User: A lone tyrosine lies among the largely acidic residues of this site on a HicB-like antitoxin domain protein. What does a nanobody need to bind there?

Target: MRTYPVIIEQDDTGYVVSCPSFHGCYSQGDTIDEALKNIKEAIELCLDDEEIPIGSVIVGNVVLER

Starting nanobody: EVQLVESGGGLVQPGRSLTLSCAASGFTFIPEIMGWYRQAPGKQRELVAAITREKARDADSVKGRFTISRDNAKNSIYLQMNSLRPEDTALYYCAAWDDDDERFYWGQGTQVTVSS

Computed backbone of the complex, before any changes:
């Protein structure tokens, strides 16, 4: 029904996932599947907390001539 | 330096309760979300509960039995674990993201063992 953009980064402990629609919305998982499950919980928290504003996220590309 | 220190673990009988504590220090900005994770022997770490400054959620695996709470003035979170079962046996970690270091910080963990 609704979708939220996420960023997945691998580090030495596993995967850190963030949702840039909310300030401070981060989670971690040992596998990508676990990390995605956990960011869903973090997103639900941010939606429930009226103090956390939701923003728009636009993904675009910038061309560099090198 | 960022530190997360868990306490309150121990050996308890099934059906009993425990309260875990996590004191956080060294964050330049208070983390928006803090969480409790656990890792049982031979299993992946899993999220147990997470909390913002105002709202809390527990994971489905512990639904209704665990309550996370937060003292924003002390920068501490707690996990009240009720109706403990042997499958809750795990090393319990407190964790949060730090914007300045751009990394997740973890405590050393506190062991909870549920056995008759």
């Amino acid at each position: 029904m609704r979708t939220y953009p996420v960023i997945i980064e691998q580090d030495d402990t596993g995967y850190v996932v963030s949702c840039p629609s909310f300030h401070g919305c981060y989670s971690q998982g040992d596998t990508i599947d676990e990390a995605l499950k956990n960011i869903k919980e973090a997103i639900e928290l941010c939606l429930d907390d009226e103090e956390i504003p939701i923003g728009s996220v636009i993904v675009g590309n910038v061309v560099l001539e090198r | 330096e960022v530190q997360l220190v868990e306490s309150g673990g121990g050996l308890v009988q099934p059906g009993r309760s425990l309260t875990l504590s996590c004191a956080a220090s060294g964050f330049t900005f208070i983390p928006e979300i803090m969480g409790w994770y656990r890792q049982a022997p031979g299993k992946q770490r899993e999220l147990v509960a997470a909390i913002t400054r105002e709202k809390a959620r527990d994971a489905d695996s512990v639904k209704g039995r665990f309550t996370i709470s937060r003292d924003n003035a002390k920068n501490s979170i707690y996990l009240q674990m009720n109706s403990l079962r042997p499958e809750d046996t795990a090393l319990y970690y407190c964790a949060a993201w730090d914007d300045d270091d751009e990394r997740f910080y973890w405590g050393q963990g506190t062991q909870v063992t549920v056995s008759s």

Expert: Structures and outcomes here are computed, not measured, with each effect drawn from comparing predicted interfaces. Numbering is sequential along each chain, without an antibody scheme. Each step mutates the incumbent, the best binder so far.

User: Could you check whether A50Y with R57W gives the target a stronger partner?

Expert: No, a far weaker one is predicted. In the starting CDR2, A50 grazes target L45, while R57 forms a salt bridge with target E41 and lies against E44 and L45. The variant has no reliable placement, and the effects of its two new aromatics cannot be separated.

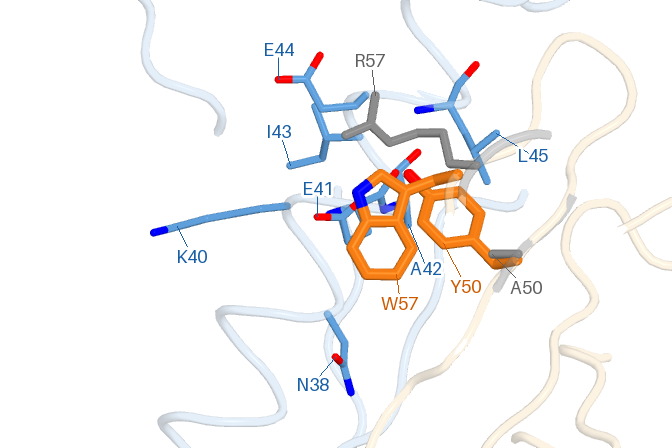
A50Y and R57W overlaid on the earlier pose near target E41 and L45, with old side chains gray, new ones orange and target residues blue. These views use one predicted model apiece and draw its polar contacts as dashes; the text counts only contacts that most of the models share.

User: Does R57A push affinity up or down?

Expert: Sharply down, in the prediction, with no dependable pose. Alanine offers neither a charge for target E41 nor a long stem to rest on E44 and L45, and either loss could matter.

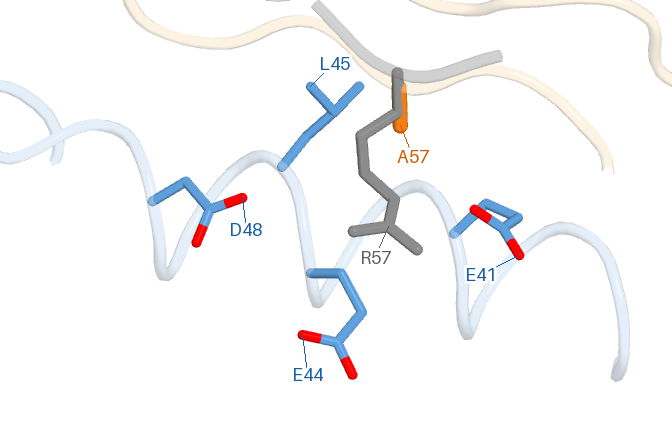
R57A overlaid on the earlier pose near target E41, E44 and L45.

User: Evaluate I33L with R57K against the incumbent.

Expert: It probably underperforms by a wide margin. Binder I33, in CDR1, touches target A42 in the incumbent, but the variant's placement is uncertain. These mutations preserve hydrophobicity and charge, so shape may matter at one or both positions.

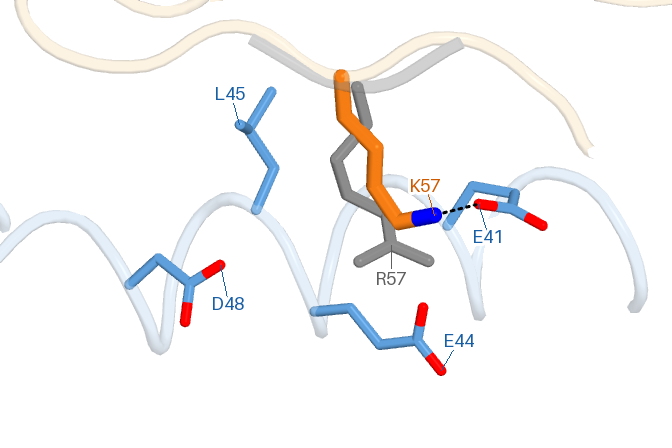
R57K beside target E41, E44 and L45.

User: What do E54N and K55V do to affinity?

Expert: They raise predicted affinity, and this becomes the incumbent. In CDR2, N54 keeps its predecessor's contact with target D49 and adds a hydrogen bond to it. V55 retains contact with target D48 and D49 and also reaches L45. Elsewhere, binder R45 gains a hydrogen bond to the target's T13 backbone. Removing an acid beside an acid could help, as could covering a leucine, but neither mutation is tested alone.

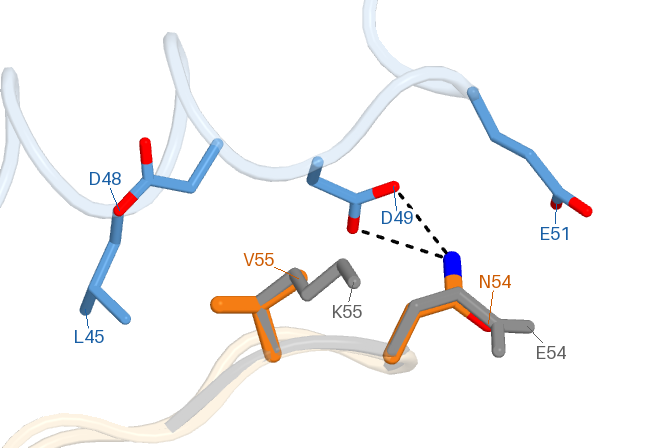
E54N and K55V beside target L45, D48, D49 and E51.

User: With R57W alone, is binding tightened or loosened?

Expert: Greatly loosened, by the look of the prediction, and no credible pose emerges. Tryptophan cannot replace the salt bridge to target E41, which suggests that the first step could have failed even without A50Y.

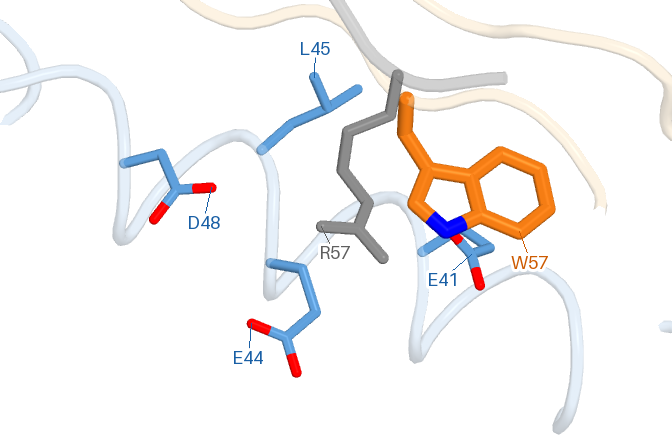
R57W overlaid on the earlier pose near target E41, E44 and L45.

User: Does F104W give the target a stronger partner?

Expert: Yes, a stronger one is predicted, and W104 joins N54 and V55 in the incumbent. This CDR3 residue still rests on target V16, Y26, S27 and Q28, and its broader ring may cover those strands better. The binder's framework contacts shift too: Y37 gains hydrogen bonds to target S27 and the Q28 backbone, and W106 gains one to target T13. Binder R45 loses its bond to T13 and its packing against target D30.

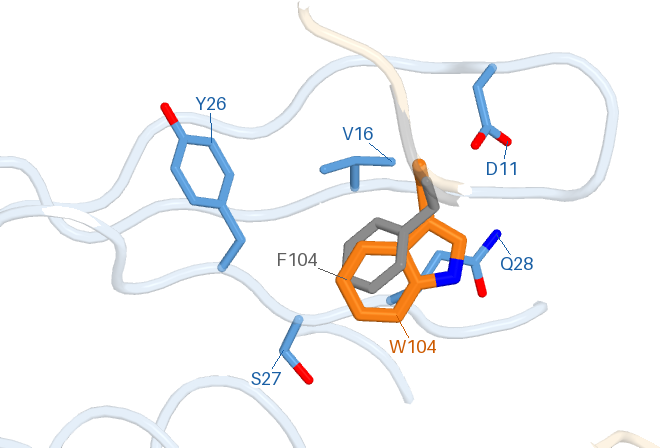
F104W beside target V16, Y26, S27 and Q28.

User: In your opinion, do R57N and W97L move affinity up or down?

Expert: Far down, as modelled, leaving no trustworthy pose. Asparagine lacks the charge to pair with target E41, and leucine removes a CDR3 ring that lies against target V16 and Y26. Either could be responsible.

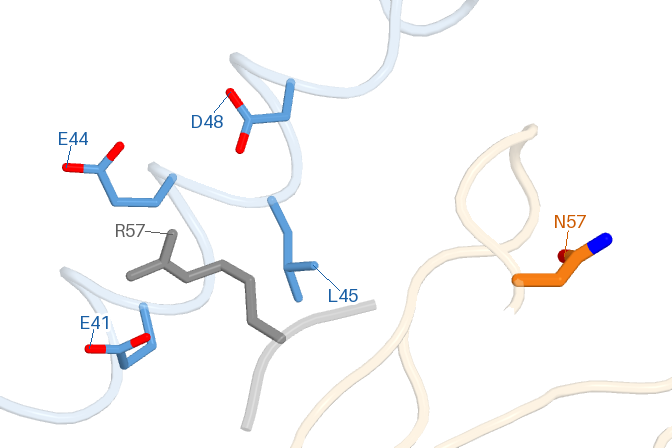
R57N overlaid on the earlier pose near target E41, E44 and L45.

User: How does T52R compare with the incumbent?

Expert: It probably underperforms badly. Binder T52, in CDR2, nestles against target L45 and I52 and hydrogen bonds to D49. The variant cannot be placed reliably. Arginine's charge might suit the nearby acids, but it is plausibly too long for this spot.

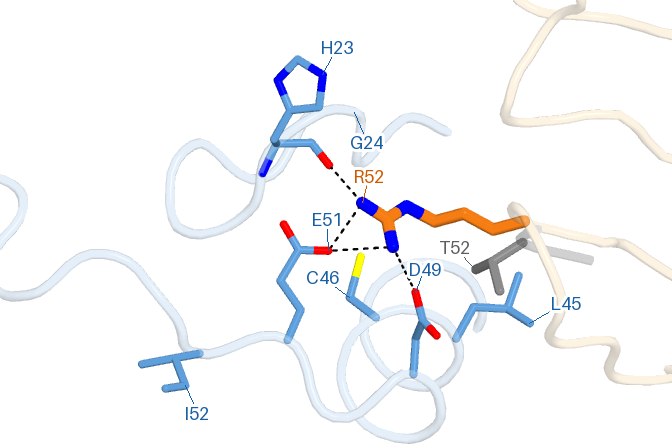
T52R beside target L45, D49 and I52.

User: What does E32A do to affinity?

Expert: It lowers predicted affinity. Binder E32, in CDR1, touches target G24 and I52 but sits near the like charge of D49. Alanine keeps only the G24 contact, and binder Y37 loses its hydrogen bond to target S27. These losses seem to outweigh any relief from repulsion.

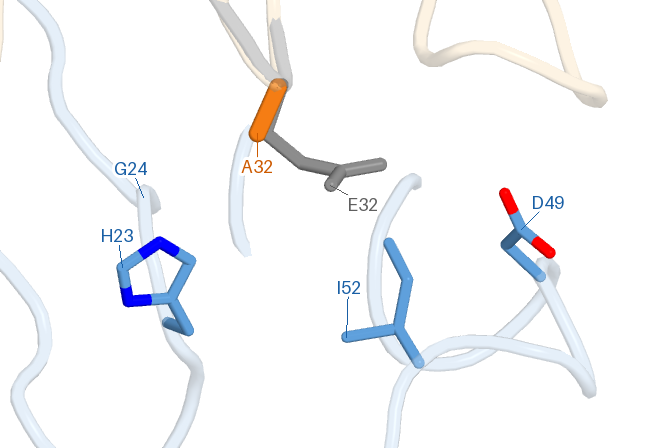
E32A beside target G24, D49 and I52.

User: Does W104L tighten or loosen binding?

Expert: It loosens modelled binding considerably. Leucine still meets target V16, Y26 and Q28, but not S27. Binder I33 picks up contacts with target Y26, and binder Y37 with Q28. However, binder E32 leaves target G24, Y37 loses its bond to S27, and binder L47 leaves target E41. A broad ring apparently helps seat the whole interface.

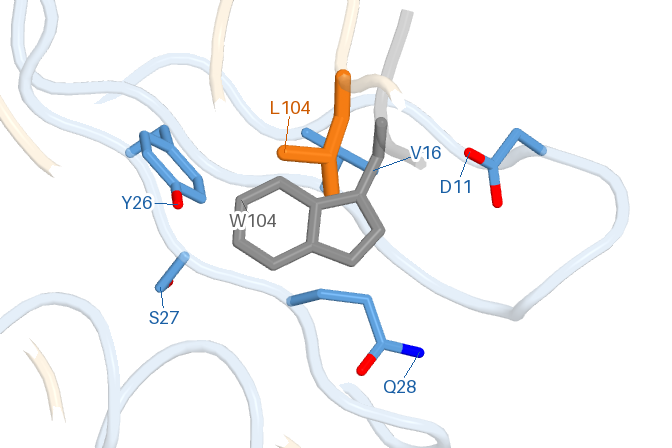
W104L beside target V16, Y26, S27 and Q28.

User: Would V55Y with R57E make a stronger partner?

Expert: No, a much weaker one is expected, with no convincing pose. Glutamate would face target E41 with a like charge, while tyrosine adds bulk where valine meets target L45, D48 and D49. This step cannot apportion the damage.

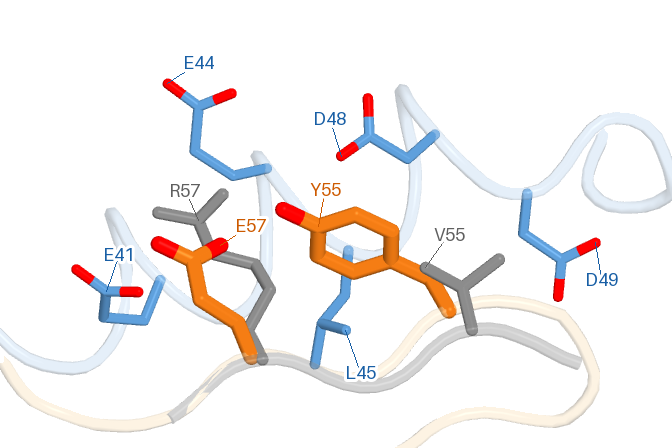
V55Y and R57E overlaid on the earlier pose near target E41, L45, D48 and D49.

User: Does E32W send affinity up or down?

Expert: Steeply down, by prediction. The glutamate's contacts with target G24 and I52 give way to an uncertain placement, perhaps because the ring is too large. As with alanine, removing the charge brings no net benefit.

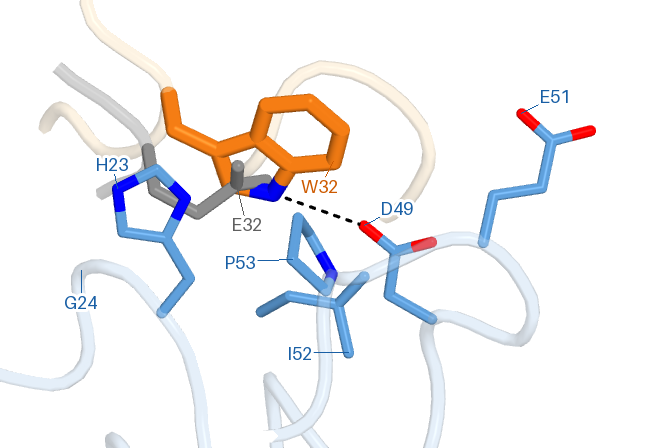
E32W beside target G24, D49 and I52.

User: Assess I33V with T52V against the incumbent.

Expert: It probably falls far short, and its pose is unresolved. Valine shortens the side chain touching target A42 and, in place of binder T52, removes the hydroxyl that bonds to target D49. Either small change might account for the large loss.

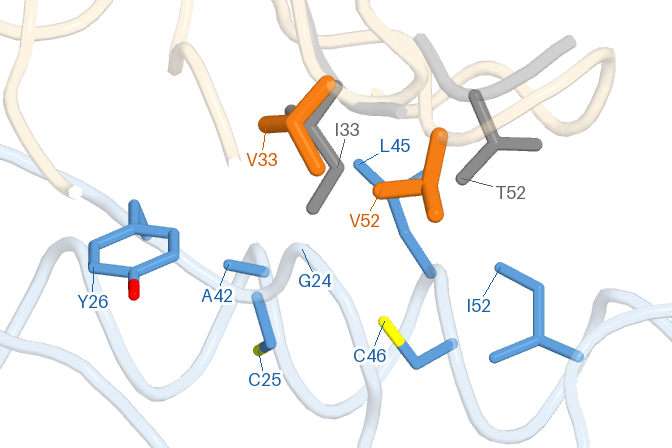
I33V and T52V overlaid on the earlier pose near target A42, L45 and I52.

User: How does W97M affect affinity?

Expert: It greatly lowers computed affinity. Methionine keeps the contact with target Y26 but loses V16. A slim, flexible chain seems unable to span both as tryptophan does.

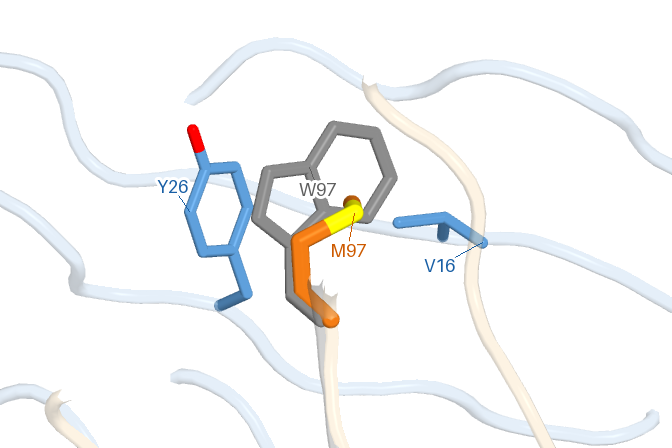
W97M beside target V16 and Y26.

User: With V55Y alone, is binding tighter or looser?

Expert: Much looser, judging by the prediction, even with binder R57 intact. No reliable pose shows why, but tyrosine may crowd target L45, D48 and D49, where compact valine fits and flexible lysine is accommodated.

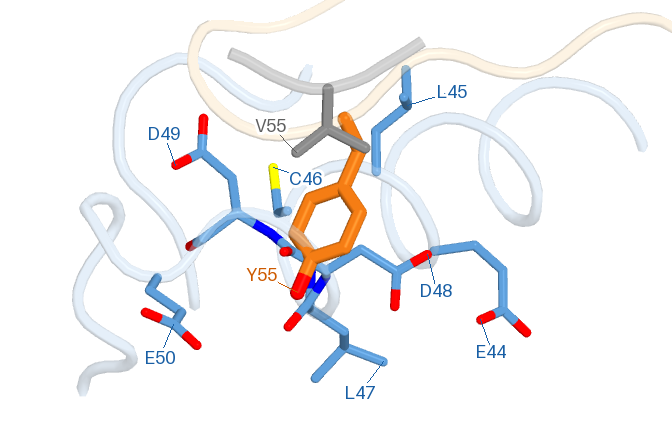
V55Y overlaid on the earlier pose near target L45, D48 and D49.

User: Could you check whether R57Y yields a stronger partner?

Expert: No, a far weaker one is predicted, without a settled pose. Tyrosine offers surface for target E44 and L45 but no positive charge for E41, a likely shortcoming shared with alanine and tryptophan.

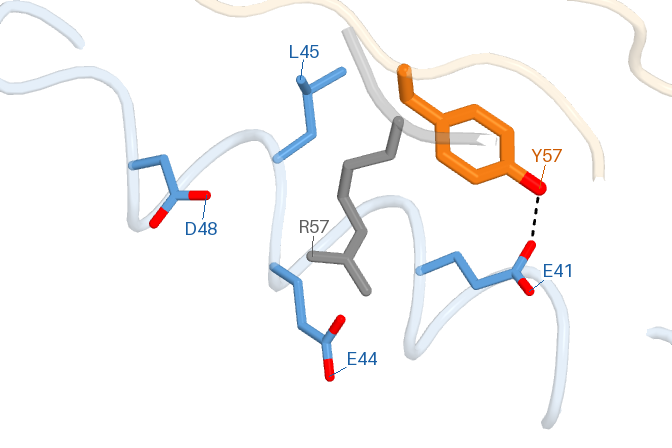
R57Y overlaid on the earlier pose near target E41, E44 and L45.

User: Which design is best overall, and what does this target want?

Expert: The incumbent carrying E54N, K55V and F104W is predicted to bind far better than the start, with a confidently modelled interface.

Final nanobody: EVQLVESGGGLVQPGRSLTLSCAASGFTFIPEIMGWYRQAPGKQRELVAAITRNVARDADSVKGRFTISRDNAKNSIYLQMNSLRPEDTALYYCAAWDDDDERWYWGQGTQVTVSS

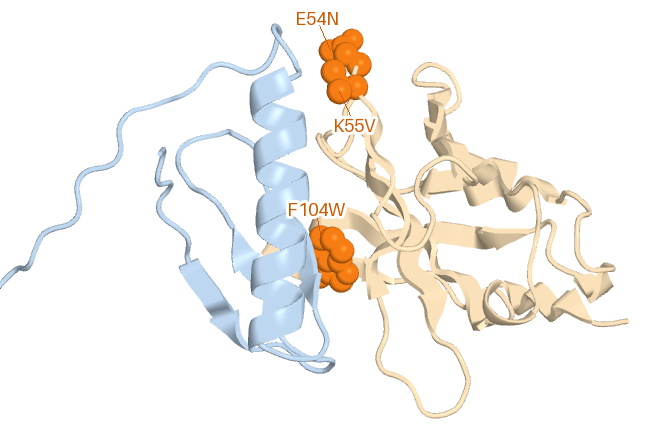
The whole final complex, target pale blue and binder pale orange, with the E54N, K55V and F104W side chains as orange spheres.

The predictions favor broad aromatics over the target's V16 and Y26, supplied by binder W97 and W104. Framework residues surround them with polar contacts: Y37 to target S27 and Q28, W106 to target T13, and R45 to target D30.

Along the target's helix and the following loop, they favor arginine at binder position 57 to pair with E41, small hydrogen bonding side chains at 52 and 54 for D49, and compact valine at 55 against L45. The evidence for N54 and V55 as improvements is joint. Binder E32 is worth keeping despite its acidic neighbor, as is I33, though it is never mutated alone.

They disfavor replacing binder R57, putting bulky side chains at 32, 52 or 55, and trading the tryptophan at 97 or 104 for a smaller, nonaromatic residue.